# Single-residue edits to a nanobody modelled against kynurenine formamidase

The target is kynurenine formamidase from Mucorales, an enzyme of tryptophan breakdown.

Target sequence, which may cover only one domain: MDITTHTFGAVDNPFKALDIYTPRTSTERTPLLVFIHGGAWRSEDKADHADLAEDLARKGFTVAAINYRLSLHEVPDQPPSVQHPAHIVDSLEAVEFLYRNPGRYDPSRIYLVGHSAGAHIAMMLVLDPTFKASYVRGIVGADGIYDIPLLVKTFPGYMDFIGQAFGLDKTKYLEASPVSKRASPIPPVLIVQSLEDTLIDVAQANAMANHLKSLNADVRLDTSVNGDHYEMLKTPEFVNLVTEFVREKERNC

The site combines helices and loops. The target's helices supply the aromatic residues Y158, F161 and Y230 and the charged residues D48, D160, E231 and K234. Its loops supply nonpolar residues such as A40, L72, L199 and I200, together with polar or charged ones such as R42, S43, E44, T198 and H229.

Starting nanobody sequence: QVQLQESGGGLVQAGGSLKLSCTASGLTIKYYNMGWFRQIARKKREFVASITGFRGDTNYLDSVKGRFIISRDDAKNTLYLQMNSLKPEDTAVYYCAAAKPFLSSTIVESYDYWGQGTQVTVSS

None of these nanobodies has been made or assayed; both the structures and the outcomes are predictions. Residues are numbered sequentially along each chain, not by an antibody scheme.

The starting binder uses all three complementarity-determining regions (CDRs). In CDR1, K30 forms a salt bridge with target D48, Y31 rests against target Y230 and K234, and Y32 hydrogen-bonds to target E231. CDR2 meets the target through F54 and R55, and CDR3 through K100, P101 and F102. Each mutant adds one edit to the working design, meaning the best design so far, and is compared with it. Edits always refer to binder residues.

## 1. F54P

F54P, in CDR2, makes the modelled interaction much weaker. The original phenylalanine lies against target E44, D48 and Y230, whereas the mutant cannot be placed reliably on the target. Proline both removes the aromatic surface and restricts the backbone, and either change could be responsible. The starting sequence remains the working design.

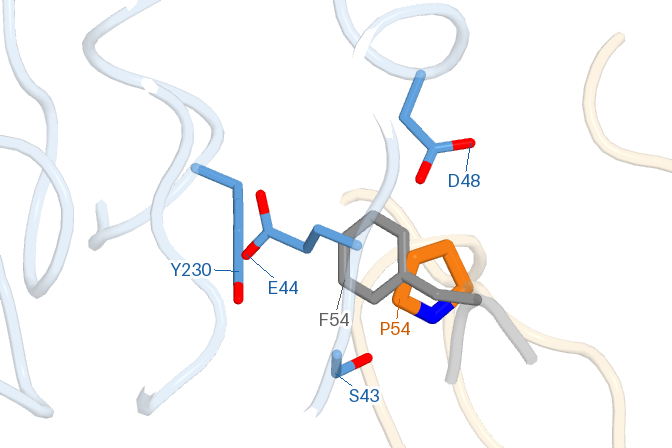
Binder edit F54P, with the old side chain in gray, the new one in orange, and target S43, E44, D48 and Y230 in blue. In every panel, a dashed line is a polar contact in that particular model; only those that persist from model to model count as bonds in the text.

## 2. K100L

With K100L in CDR3, the modelled interaction becomes far weaker. The lysine hydrogen-bonds to target T198 and lies along target T198 and L199; with leucine, no dependable binding arrangement emerges. Lysine pairs a flexible hydrocarbon stem with a charged tip, which plausibly suits neighboring nonpolar and polar residues. Leucine is shorter and has no side-chain donor. K100 is retained.

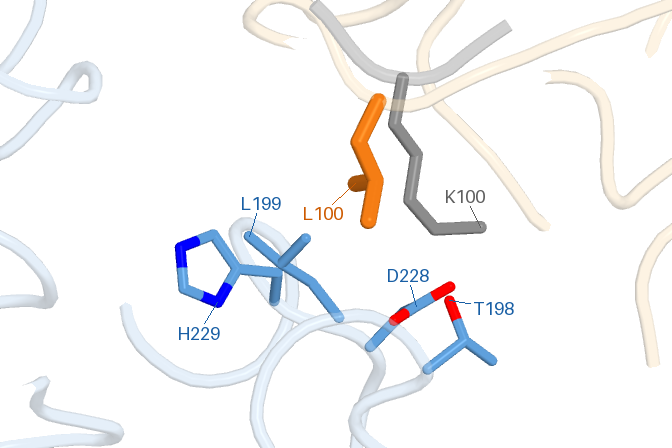
Binder edit K100L beside target T198, L199, D228 and H229.

## 3. L103F

L103F, also in CDR3, makes the modelled interaction stronger. Leucine only grazes target Y158, while phenylalanine settles against both Y158 and L199 of the target. The larger, flat side chain probably covers an aromatic and aliphatic patch that leucine leaves mostly unused. L103F enters the working design.

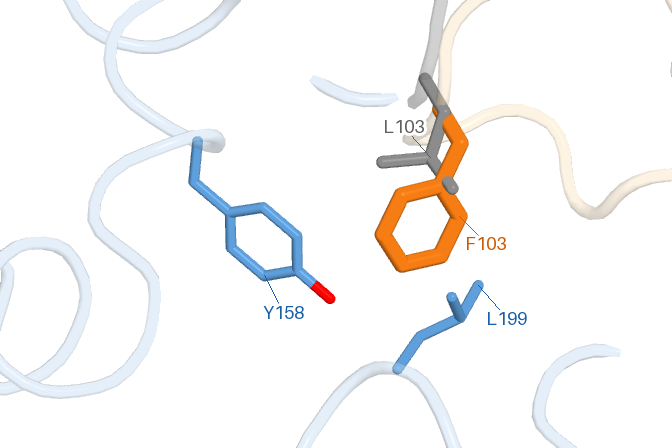
Binder edit L103F beside target Y158 and L199.

## 4. L27D

The CDR1 edit L27D strengthens the modelled interaction. Neither leucine nor aspartate keeps a steady contact with the target, and the differences appear further along the loop. Binder Y31 gains hydrogen bonds to target E231 and K234, while binder K30 loses its salt bridge to target D48.

The effect therefore seems indirect. Exchanging a hydrophobic residue for a charged one may change how CDR1 sits and present Y31 more favorably, although the contacts do not establish a mechanism. The working design now carries L27D+L103F.

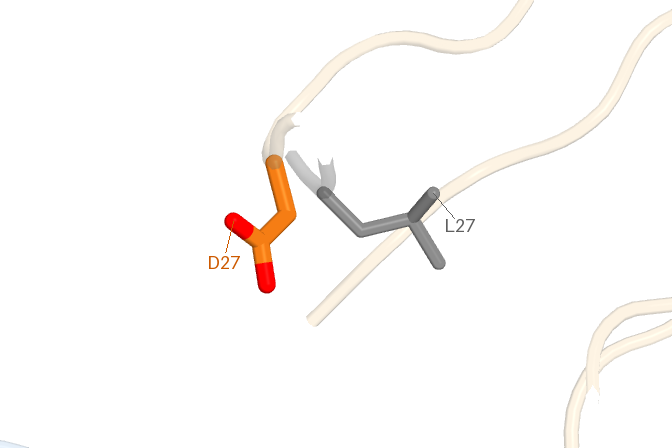
Binder edit L27D, with the previous binder superimposed on the new pose and no target residue near enough to be drawn.

## 5. F102I

F102I, in CDR3, leaves the modelled interaction much weaker. In the working design, F102 is surrounded by target A40, Y158, F161, L199, I200 and H229. Isoleucine still meets Y158, F161 and L199 and adds a backbone hydrogen bond to target R42, but it no longer reaches A40, I200 or H229.

Other binder residues are affected too. Y31 gains packing against target K234 but loses its hydrogen bond to target E231, R55 parts from target L72, and P101 parts from target L199. A smaller, branched side chain probably fills this pocket incompletely and changes how the whole binder sits. F102 is retained.

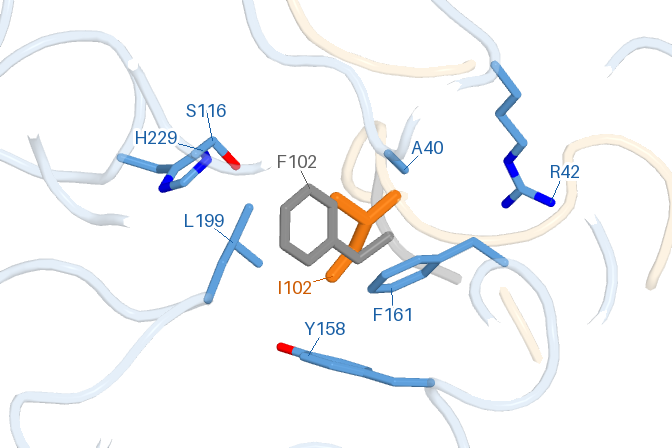
Binder edit F102I among target A40, R42, S116, Y158, F161, L199 and H229.

## 6. F103W

After F103W in CDR3, the modelled interaction is about the same. In the current working design, F103 rests on target Y158. Tryptophan keeps that contact and extends to target G157, while binder Y31 loses its hydrogen bond to target E231. The gain and loss may offset each other. The position appears to have room for a larger ring without a net benefit, and F103 stays.

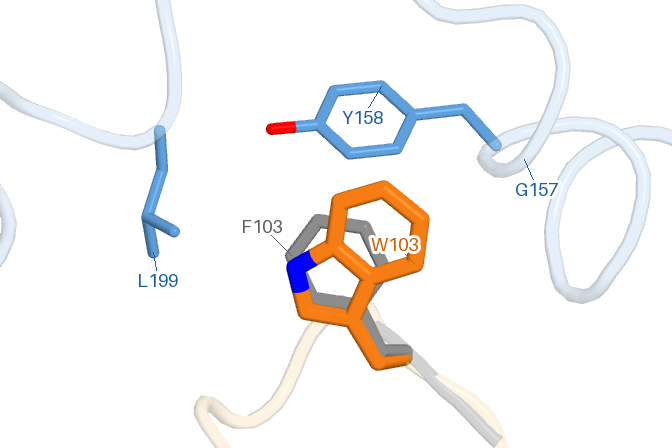
Binder edit F103W beside target G157, Y158 and L199.

## 7. F54I

The CDR2 edit F54I greatly weakens the modelled interaction. Where phenylalanine contacts target E44, D48 and Y230, the isoleucine mutant has no well-defined placement. Isoleucine is hydrophobic and lacks proline's backbone ring, so the earlier F54P result is unlikely to reflect backbone restriction alone. Loss of the broad aromatic face would explain both. The edit is not kept.

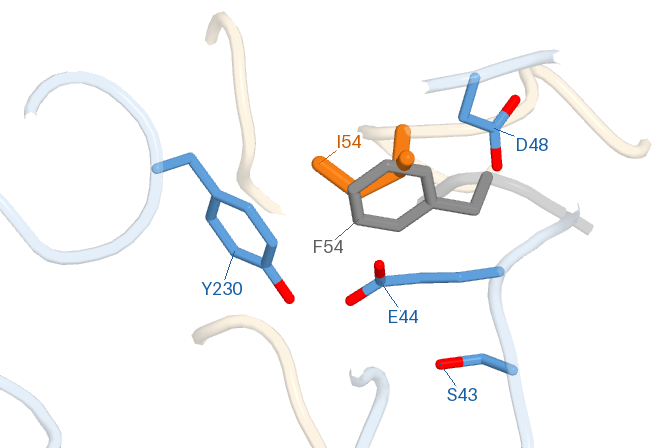
Binder edit F54I beside target S43, E44, D48 and Y230.

## 8. P101I

With P101I in CDR3, the modelled interaction gets stronger. Proline touches target L199 and Y230, whereas isoleucine touches only Y230, so the contacts alone do not explain the gain. Isoleucine may fit the tyrosine ring better, or removing proline may let the backbone between binder K100 and F102 relax. The working design becomes L27D+P101I+L103F.

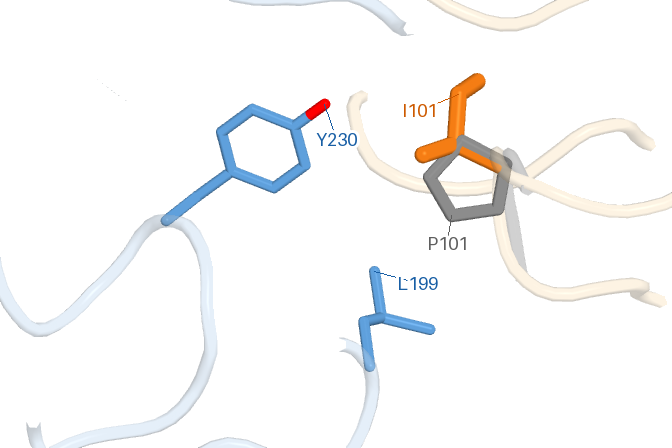
Binder edit P101I beside target L199 and Y230.

## 9. G26T

G26T, in CDR1, leaves the modelled interaction essentially unchanged. Neither residue makes a lasting contact with the target. Threonine adds a small polar side chain and reduces backbone freedom, which this position apparently tolerates. The working design keeps G26.

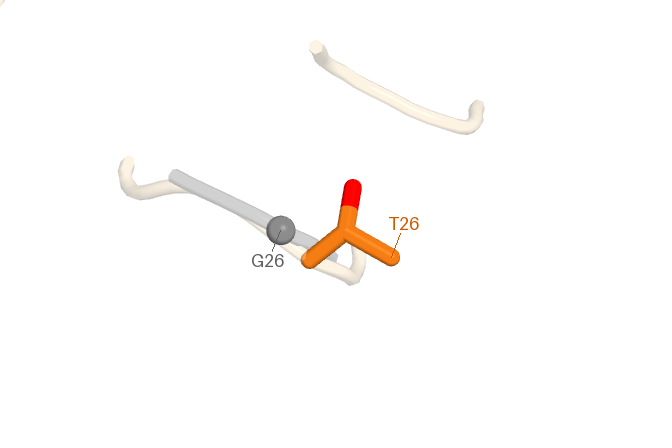
Binder edit G26T, with no target residue close enough to be shown.

## 10. K30Y

The modelled interaction gets weaker with the CDR1 edit K30Y. Having lost its salt bridge when L27D enters, K30 has no persistent target partner in the working design. Tyrosine both hydrogen-bonds to target D48 and lies against it, so the new contacts do not account for the outcome. One possibility is that partly shielding the aspartate from water costs more than the hydrogen bond returns. K30 stays.

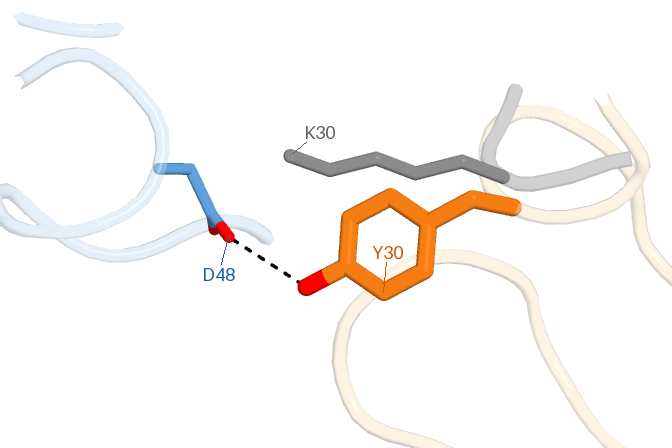
Binder edit K30Y beside target D48.

## 11. F54V

F54V, in CDR2, gives a far weaker modelled interaction. The phenylalanine's packing against target E44, D48 and Y230 gives way to a complex too uncertain to interpret. Valine branches close to the backbone, as isoleucine does, and is smaller still, so it probably cannot span the surface that the ring covers. The working design is unchanged.

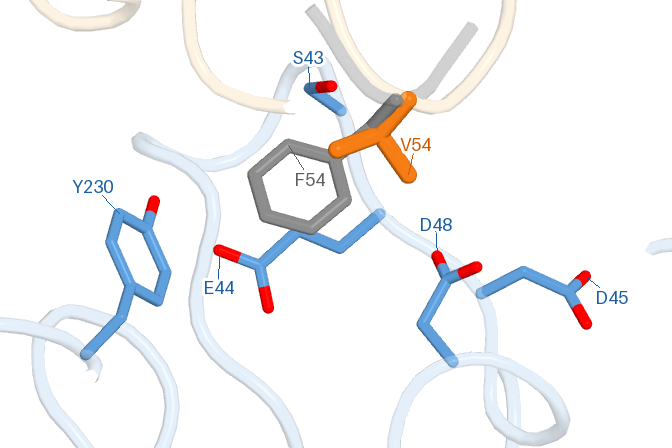
Binder edit F54V beside target S43, E44, D45, D48 and Y230.

## 12. F102Y

The CDR3 edit F102Y sharply weakens the modelled interaction. Phenylalanine sits among target A40, Y158, F161, L199, I200 and H229, but the tyrosine mutant finds no convincing position on the target. The only chemical addition is a hydroxyl at the ring's tip, which may lack room or a hydrogen-bond partner in this largely nonpolar pocket. Together with F102I, this suggests a close match to the shape of phenylalanine, which is retained.

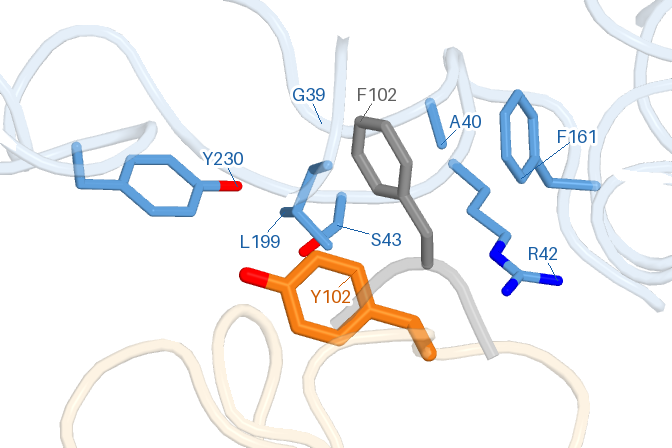
Binder edit F102Y, with the mutant superimposed on the working design's pose among target G39, A40, R42, S43, F161, L199 and Y230.

## 13. I101V

The modelled interaction holds roughly steady with I101V in CDR3. Both side chains lean on target Y230, and valine also makes a backbone hydrogen bond to target R42. Isoleucine's extra carbon thus seems dispensable, and the added bond brings no evident net gain. Either branched aliphatic residue appears to suit the position, and I101 stays.

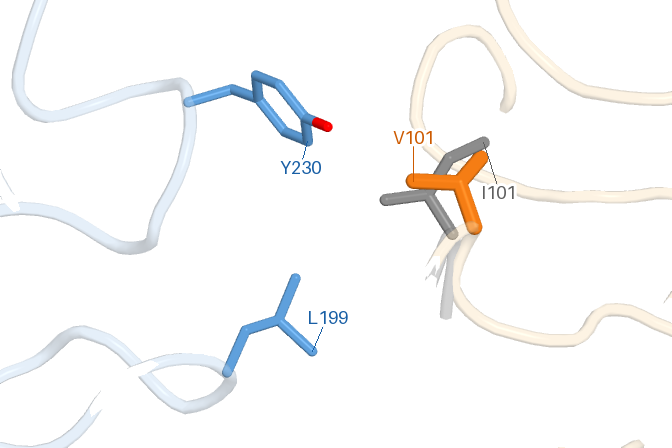
Binder edit I101V beside target L199 and Y230.

## 14. F54R

With F54R in CDR2, the modelled interaction becomes much weaker. The phenylalanine's partners include acidic E44 and D48 of the target as well as Y230, so a positive charge could in principle be complementary. Yet the arginine mutant yields no trustworthy bound structure. As with proline, isoleucine and valine, the likely loss is the shape and packing of the phenyl ring, which charge does not appear to replace. F54 is retained.

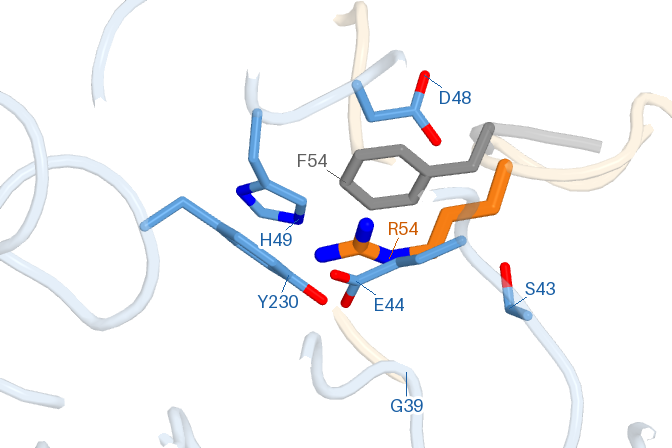
Binder edit F54R, with the mutant superimposed on the working design's pose beside target G39, S43, E44, D48, H49 and Y230.

## 15. F102I

F102I, now made next to binder I101, again makes the modelled interaction far weaker. As in mutant 5, isoleucine keeps target Y158, F161 and L199 and gains a backbone hydrogen bond to target R42, while giving up target A40, I200 and H229. Binder Y31 again loses its hydrogen bond to target E231. The predicted preference for phenylalanine thus holds with either proline or isoleucine at position 101, and the edit is not kept.

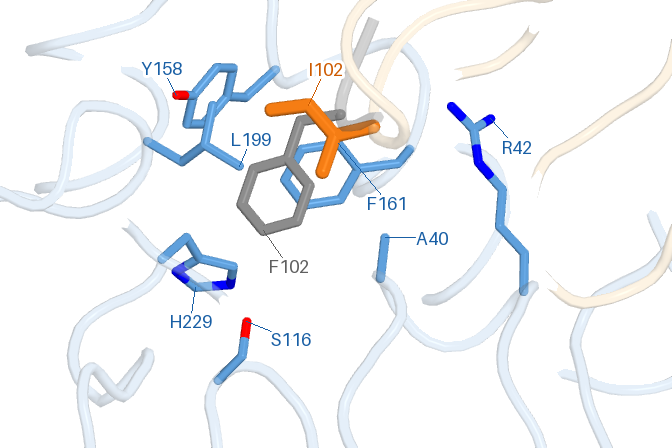
Binder edit F102I shown with target A40, R42, S116, Y158, F161, L199 and H229.

## The final design

The best design overall is L27D+P101I+L103F, whose modelled interaction is much stronger than that of the starting nanobody.

Final sequence: QVQLQESGGGLVQAGGSLKLSCTASGDTIKYYNMGWFRQIARKKREFVASITGFRGDTNYLDSVKGRFIISRDDAKNTLYLQMNSLKPEDTAVYYCAAAKIFFSSTIVESYDYWGQGTQVTVSS

Its interface is predicted with confidence. In CDR1, Y31 lies against target Y230 and E231 and hydrogen-bonds to target E231 and K234. In CDR2, F54 keeps its original partners and R55 rests on target S43 and L72. CDR3 forms a continuous run of contacts from K100 to S104, ending in a backbone hydrogen bond to target D160.

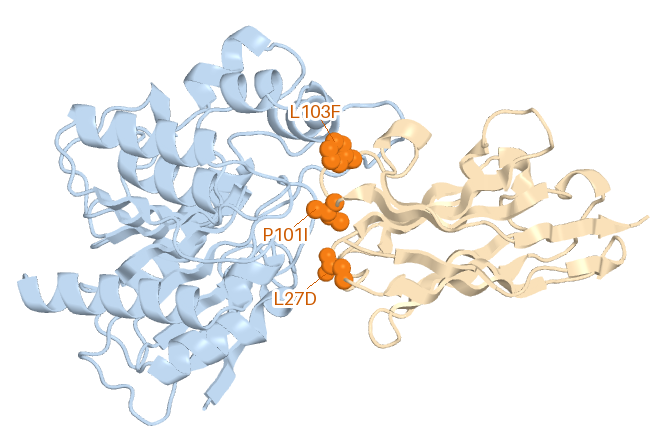
The whole final complex, with the target in pale blue, the binder in pale orange, and the side chains that differ from the start as orange spheres.

## What this target wants from a binder

The predictions favor phenylalanine at binder positions 54 and 102. F54 covers target E44, D48 and Y230, while F102 occupies the pocket formed by target A40, Y158, F161, L199, I200 and H229. They also favor lysine at binder position 100, probably because it can hydrogen-bond to target T198 while lying along target L199.

Around these anchors there is more latitude. Binder position 101 suits isoleucine or valine against target Y230, and position 103 suits phenylalanine or tryptophan against target Y158. In CDR1, aspartate is favored over leucine at position 27, possibly because it helps Y31 hydrogen-bond to target E231 and K234.

The predictions argue against proline, branched aliphatic residues or arginine at binder position 54, isoleucine or tyrosine at 102, leucine at 100, and tyrosine at 30. An added hydrogen bond or a seemingly complementary charge does not by itself strengthen predicted binding. The favored course is to preserve the anchors and refine the residues around them.